# Mutating a nanobody against a DUF3850 domain

The target is a bacterial DUF3850 domain-containing protein.

Target sequence: MSKTHHLKTDHDMFRAVIAGKKTCEIRFDDRGFKVGDTLILKETLYTGEEMKGSESMPLIYTGYEHMTKIKHILRGPVYGLMEGWVILSI

Starting nanobody, numbered sequentially along the chain: QVQLVESGGGLVQAGGSLRLSCAASGSTLSDYYVGWYRQAPGKQRDFLAVILINGGTQYADSVKGRFTISRDNAKNTAYLQMNSLKVEDTAVYYCAARDYLRLRTQYWGQGTQVTVSS

Computed backbone of the complex, before any changes:
């Protein structure tokens, strides 16, 4: 049975996916991604870097979302991708 | 480019209310995510509230239920209604805005002082 994963997505990366220009997600696999799983990409107001260690830029979603499915998973360590990290083809 | 000017700060007794205004010029505020922040002396600037372009709102836990952010697009102005004020709410209050198209750029107002006396 496939899972649905909700992923915080920086604004510029979100727009690149919507435009069809970015066809992958690079993530630390803390939840067991599998081929056929659904991803809900959720656009954030502040970037992950801006939110890092700051109470002045909390997690706020813009309300835009994009649903897609995992077609392929490349799992590190390989090709400079670190252990625990994955590239998810969408 | 948007310019933001806060007003409505001042001295108020604890338990009282105050409404801050953030008047925008140079651009239409309805195209922006608008937020309120505050900074007490010697502290980092804290997030208080945001109003999204779709009208949704979100608040910091410390002010939820006491503060209300709103926007009047006809007046090109955002507001922060502050009720049940406490001495610890004493700070300089700032509005800020992010253009939907340029979310990495944040425009700040000059700030308005709010002082809550016991």

Every structure and outcome here comes from a prediction model, and binding has not been measured.

## L29I

Problem: Leu29, in the binder's CDR1 loop, has no lasting contact with the target. After L29I, does the nanobody bind more or less avidly than its parent, the best design so far?

Solution: Apparently neither; predicted binding looks unchanged. Ile29 also stays off the target, which may explain the tolerance. The starting design remains the parent.

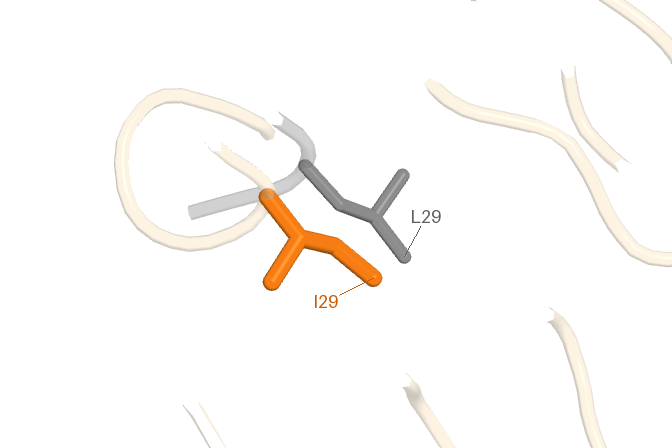
L29I, with no target residue near enough to draw; close-ups show old side chains in gray, new ones in orange and target residues in blue. Here and below, any dashes link polar atoms that lie close in one sampled model; the text follows the consensus of the predictions, so the two can differ.

## Y33R

Problem: Tyr33 in CDR1 rests against the target's Leu45 and Thr62. Should Y33R be considered a downgrade?

Solution: Yes, a large predicted downgrade. The mutant has no reliable placement on the target, so its contacts cannot be read. A flexible, charged chain probably substitutes poorly for a flat ring here.

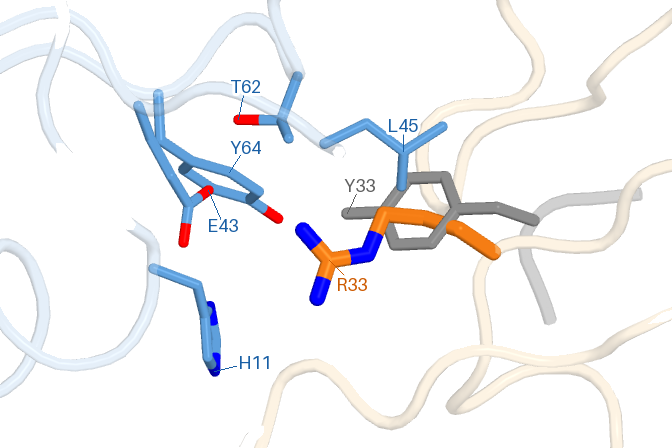
Y33R with target Leu45, Thr62 and Tyr64.

## R104K

Problem: Arg104 in CDR3 forms a salt bridge with target Asp12. How does binding shift, if at all, with R104K?

Solution: It doesn't shift appreciably in the prediction. Lys104 keeps the charge but leans on target His11 instead, suggesting that the salt bridge is dispensable. Arg104 stays for now.

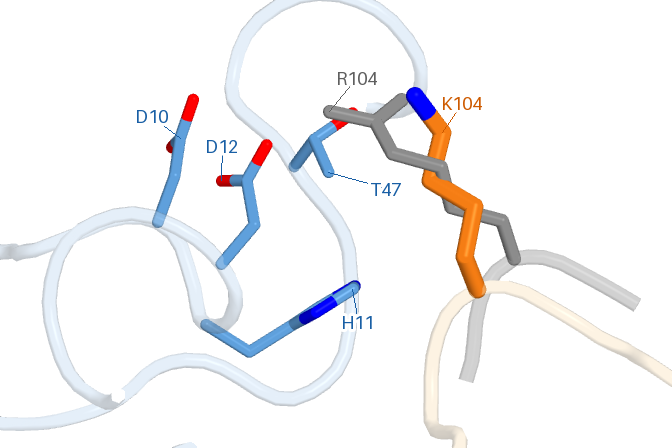
R104K with target Asp10, His11 and Asp12.

## Q106L

Problem: Gln106 in CDR3 only grazes target Tyr46 and Met57. Does Q106L damage binding?

Solution: It does; predicted binding suffers. Leu106 grazes the same residues. The binder's Tyr37 and Trp108 now reach target Met57, while its Arg98 stops packing against target Tyr46. That loss may outweigh the gains.

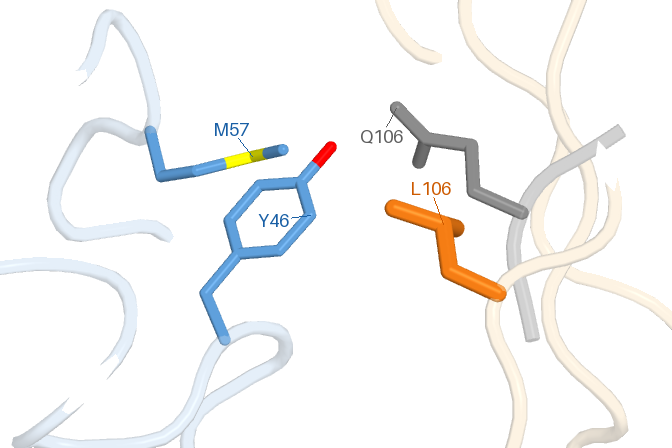
Q106L with target Tyr46 and Met57.

## Y33S

Problem: Y33S replaces the ring lying against target Leu45 and Thr62 with a small polar side chain. True or false: this mutant binds less tightly than the parent.

Solution: True, it is predicted to bind less tightly, and its position on the target is uncertain. Serine keeps a hydroxyl but is probably too short to cover the patch.

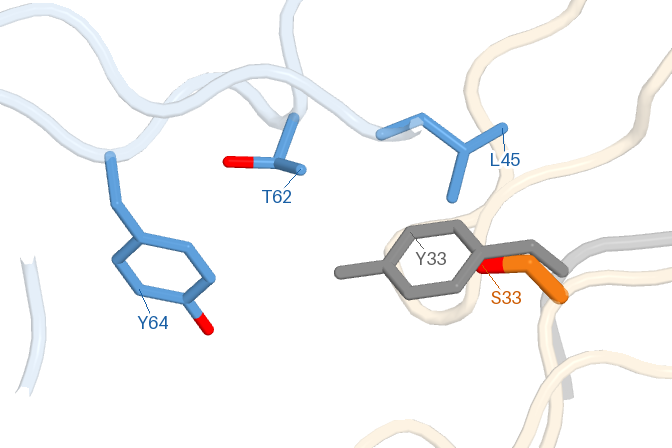
Y33S with target Leu45, Thr62 and Tyr64.

## R104S

Problem: R104S removes the positive charge that pairs with target Asp12. Does it do anything to binding?

Solution: Yes, it strengthens predicted binding, and this mutant becomes the parent. Ser104 only brushes target His11. In the binder's framework, Tyr37 gains contact with target Met57, and Gln44 hydrogen-bonds to the backbone of target Ser54, although binder Tyr100 loses its hydrogen bond to target Arg15. A small residue may let the nanobody settle more favorably.

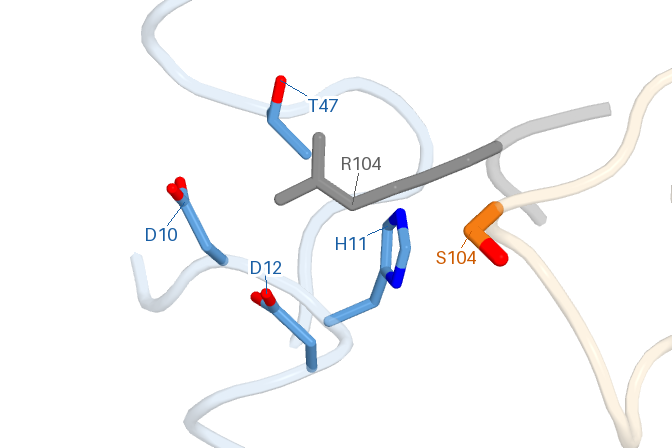
R104S with target Asp10, His11 and Asp12.

## R98Y

Problem: Arg98 in CDR3 hydrogen-bonds to the backbone of target Leu45, lies against target Tyr46 and forms a salt bridge with target Glu50. After R98Y, is binding more or less avid?

Solution: Much less avid, the model suggests, and no trustworthy arrangement emerges. A rigid, neutral ring probably cannot reproduce arginine's combination of reach, charge and hydrogen bonding.

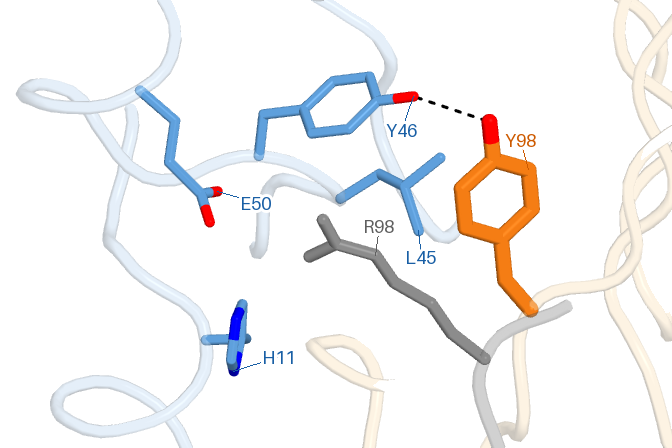
R98Y with target Leu45, Tyr46 and Glu50.

## L103F

Problem: Leu103 in CDR3 sits against target His11. Is L103F a downgrade from the parent?

Solution: Yes, a predicted downgrade. Phe103 holds no consistent contact with the target, and binder Gln44 loses its hydrogen bond to target Ser54. The larger ring may not fit where leucine does.

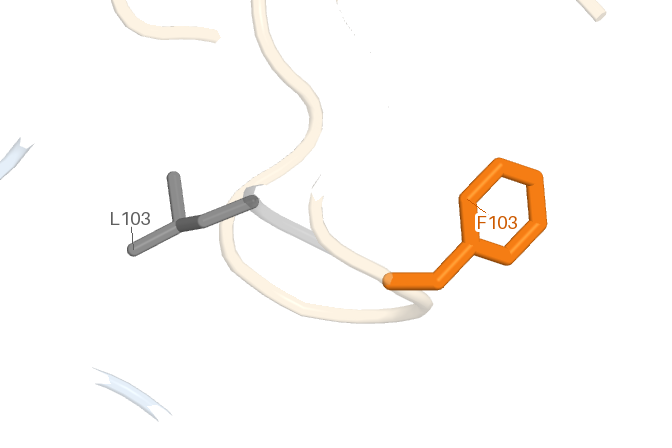
L103F, with the old binder overlaid on the new pose and no target residue near enough to draw.

## L101W

Problem: Leu101 in CDR3 makes only glancing contact with target Arg15. Which way, if any, does L101W shift binding?

Solution: It doesn't shift it noticeably in the model. Trp101 is just as peripheral, so its bulk probably adds little, although neighboring Tyr100 now presses against target Arg15. The parent keeps Leu101.

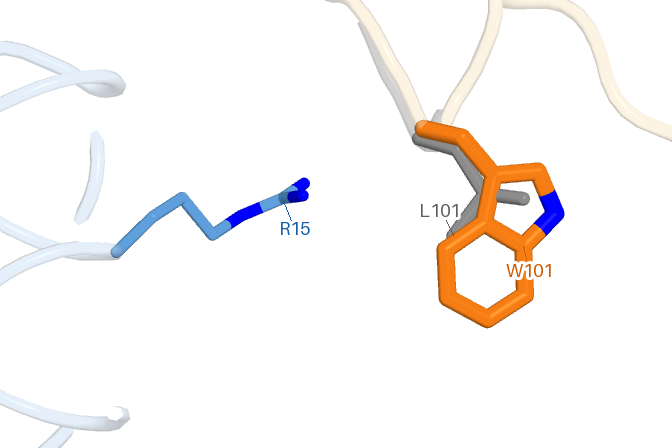
L101W with target Arg15.

## Y33F

Problem: Y33F removes only the hydroxyl from the ring that meets target Leu45 and Thr62. Assess whether this damages binding.

Solution: It does; computed binding suffers. Phe33 keeps both contacts, but the framework loses its contact with target Met57 and its hydrogen bond to target Ser54. The hydroxyl seems to matter, though no hydrogen bond from Tyr33 is seen that would explain why.

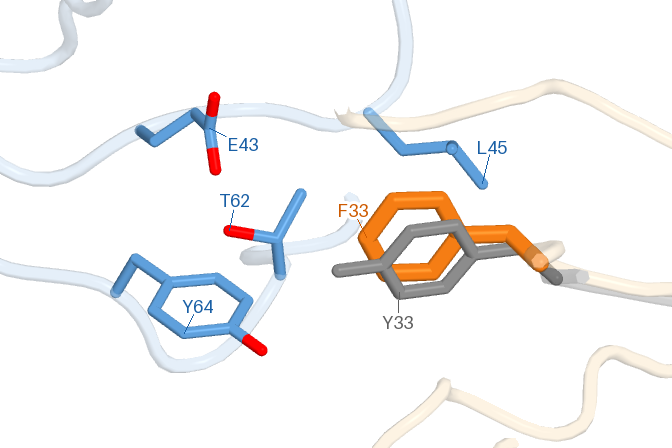
Y33F with target Glu43, Leu45, Thr62 and Tyr64.

## Y32L and R102N

Problem: Neither Tyr32 in CDR1 nor Arg102 in CDR3 consistently touches the target. True or false: Y32L with R102N binds less tightly than the parent.

Solution: False; the double mutant is predicted to bind more tightly and becomes the parent. Both new residues stay off the target. However, binder Gln58 hydrogen-bonds to the backbone of target Leu59, and the binder's Arg98 and Leu103 gain packing against target Leu45 and Arg15, respectively. The effect is presumably indirect, and neither mutation can be credited alone.

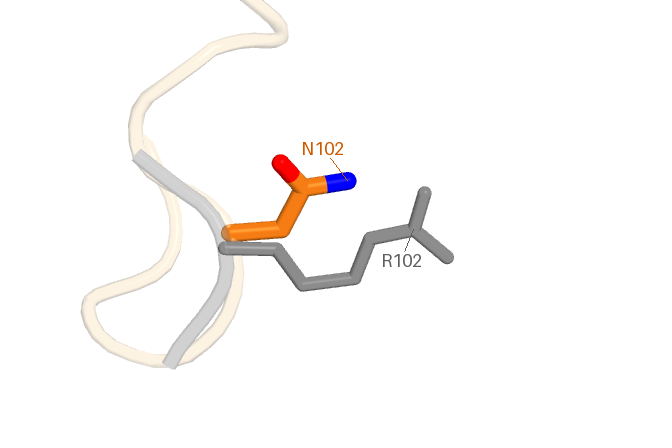
R102N, with no target residue near enough to draw.

## Y33K and S104Y

Problem: Tyr33 covers target Leu45 and Thr62, while Ser104 skims target His11. Does combining Y33K with S104Y do anything to binding?

Solution: Yes, it greatly weakens predicted binding, leaving no dependable model of the complex. The other substitutions at 33 make Y33K a plausible cause, but the bulky Tyr104 could also contribute.

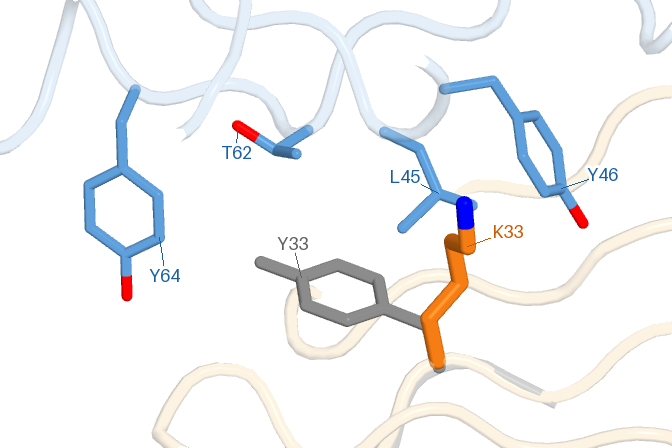
Y33K, overlaid on the earlier design's pose, with target Leu45, Tyr46, Thr62 and Tyr64.

## R98K

Problem: Arg98 engages target Leu45 and Tyr46 and pairs with target Glu50. After R98K, does the nanobody bind more or less avidly?

Solution: Apparently neither; modelled binding is about the same. Lys98 keeps the packing and the backbone hydrogen bond to target Leu45, but loses the salt bridge. A long, positive hydrogen-bond donor may be enough without that particular pairing. The parent retains Arg98.

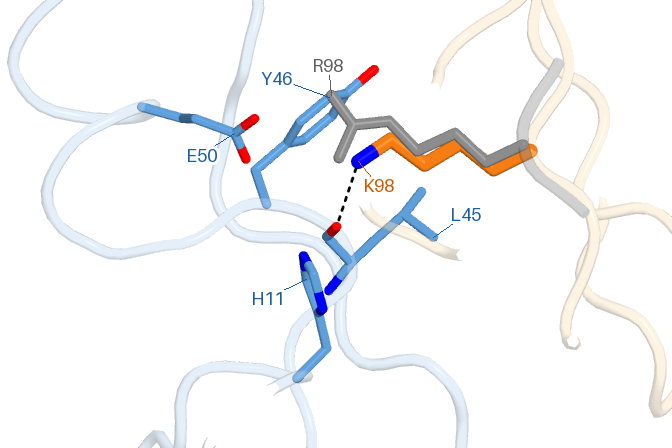
R98K with target Leu45, Tyr46 and Glu50.

## R98L

Problem: R98L puts a nonpolar side chain where arginine meets target Leu45, Tyr46 and Glu50. Should this count as a downgrade?

Solution: Yes, a severe predicted downgrade. Leu98 still lies against target Leu45 and Tyr46, but makes neither the salt bridge nor the backbone hydrogen bond. Since lysine manages without the bridge, the missing hydrogen bond or positive charge is the likelier cause.

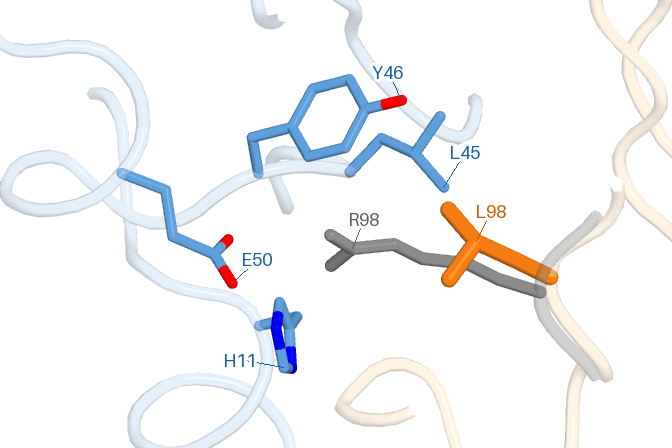
R98L with target Leu45, Tyr46 and Glu50.

## L103Y

Problem: Leu103 now nestles against both His11 and Arg15 of the target. How does binding shift, if at all, with L103Y?

Solution: It shifts downward in the prediction. Tyr103 keeps target His11 but trades Arg15 for Leu45, and binder contacts with target Ser54, Met57 and Ile60 are lost. As with phenylalanine, a ring here may nudge the nanobody out of its preferred position.

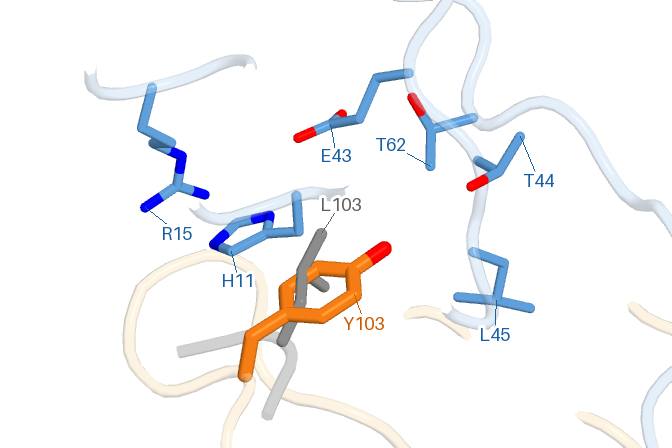
L103Y with target His11, Arg15 and Leu45.

## Y33S and Q58F

Problem: Tyr33 rests on target Leu45 and Thr62. Gln58 in CDR2 hydrogen-bonds to the backbone of target Leu59 and contacts target Ile60. Does Y33S with Q58F damage binding?

Solution: It does; predicted binding suffers badly. Ser33 scarcely reaches target Leu45, while Phe58 keeps the contact with target Ile60 but cannot make the hydrogen bond. Y33S alone is unfavorable in an earlier parent, so the share due to Q58F is unclear.

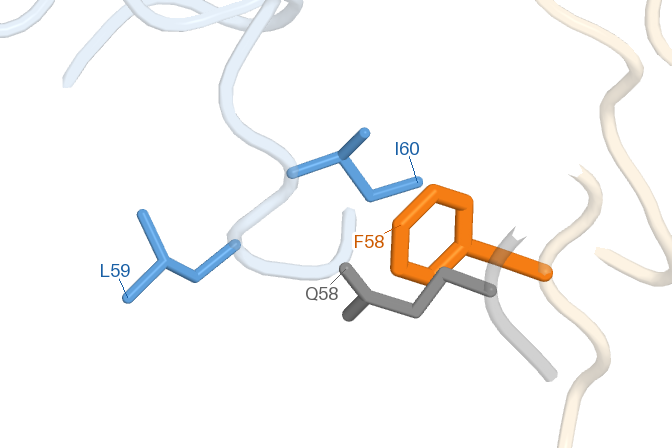
Q58F with target Leu59 and Ile60.

## L101Y

Problem: Leu101 still only brushes target Arg15. True or false: the L101Y mutant binds less tightly than the parent.

Solution: False; it is predicted to bind more tightly and becomes the parent. Tyr101 has no persistent target contact. Binder Tyr100 gains packing against target Arg15, while binder Tyr37 loses target Met57. L101W gives the same Tyr100 contact without improvement, so the contacts do not fully explain this gain.

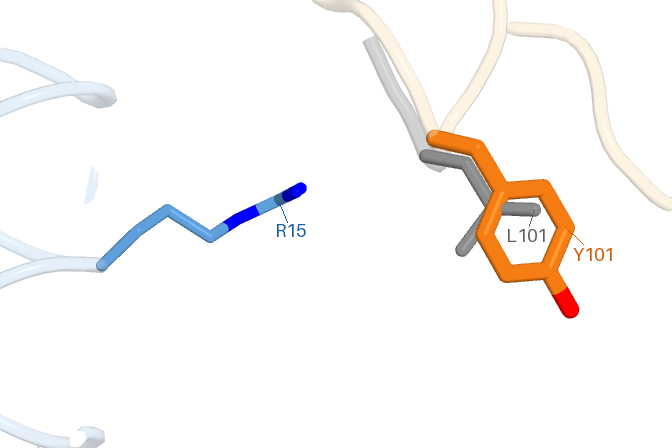
L101Y with target Arg15.

## V50I

Problem: Val50 in CDR2 lies against target Ile60. Does V50I do anything to binding?

Solution: Not really, it's neutral in the prediction. Ile50 keeps the contact, so either branched hydrophobic side chain seems to suit this spot. Binder Gln58 loses target Ile60, while binder Gln106 gains packing and a hydrogen bond with target Tyr46. Val50 stays.

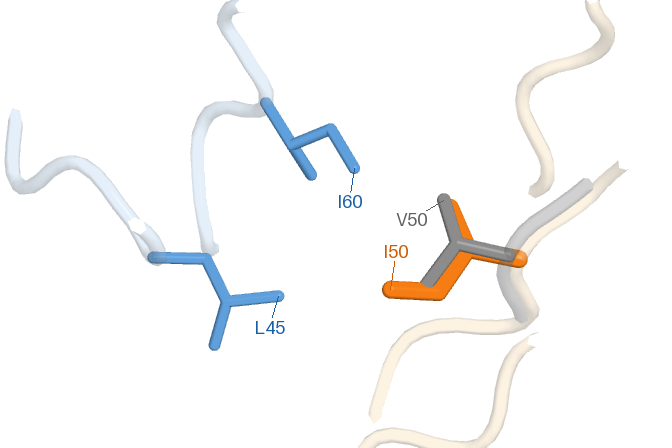
V50I with target Leu45 and Ile60.

## The best design

The best design carries Y32L, L101Y, R102N and R104S. It is predicted to bind far better than the starting nanobody, and its interface is modelled with confidence.

Final sequence: QVQLVESGGGLVQAGGSLRLSCAASGSTLSDLYVGWYRQAPGKQRDFLAVILINGGTQYADSVKGRFTISRDNAKNTAYLQMNSLKVEDTAVYYCAARDYYNLSTQYWGQGTQVTVSS

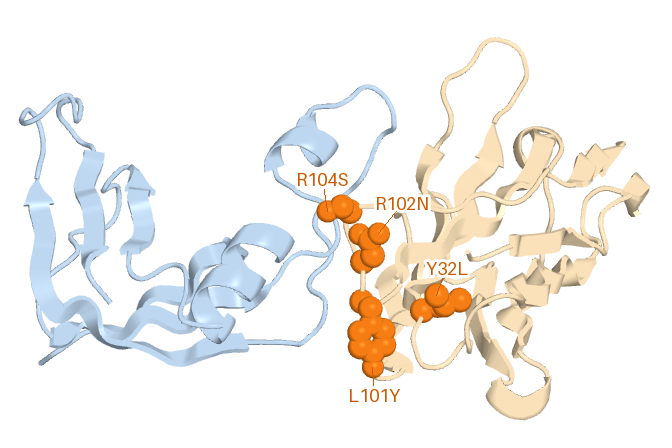
The final complex, with the target in pale blue, the binder in pale orange and the mutated side chains as orange spheres.

## What this target wants

The predictions favor a binder that grips the target's loop around Leu45 and Tyr46 through positions 33 and 98. Position 33 prefers tyrosine, with even phenylalanine falling short. Position 98 prefers a long, positive side chain, arginine or lysine, that can hydrogen-bond to the backbone of target Leu45.

Against the target's His11 and Arg15, the predictions favor leucine at 103. Beside target Ile60, valine or isoleucine serves at 50, and Gln58 adds a hydrogen bond to the backbone of target Leu59. The binder's Tyr37, Gln44, Phe47 and Tyr100 also carry the interface, meeting target Tyr46, Ser54, Pro58 and the Arg15/Tyr64 pair, respectively, but alternatives there are untested.

The predicted gains come from residues that end up with little or no target contact: serine at 104, tyrosine at 101, and Leu32 together with Asn102. The changes to avoid are replacing Tyr33, putting leucine or tyrosine at 98, an aromatic ring at 103, and leucine at 106.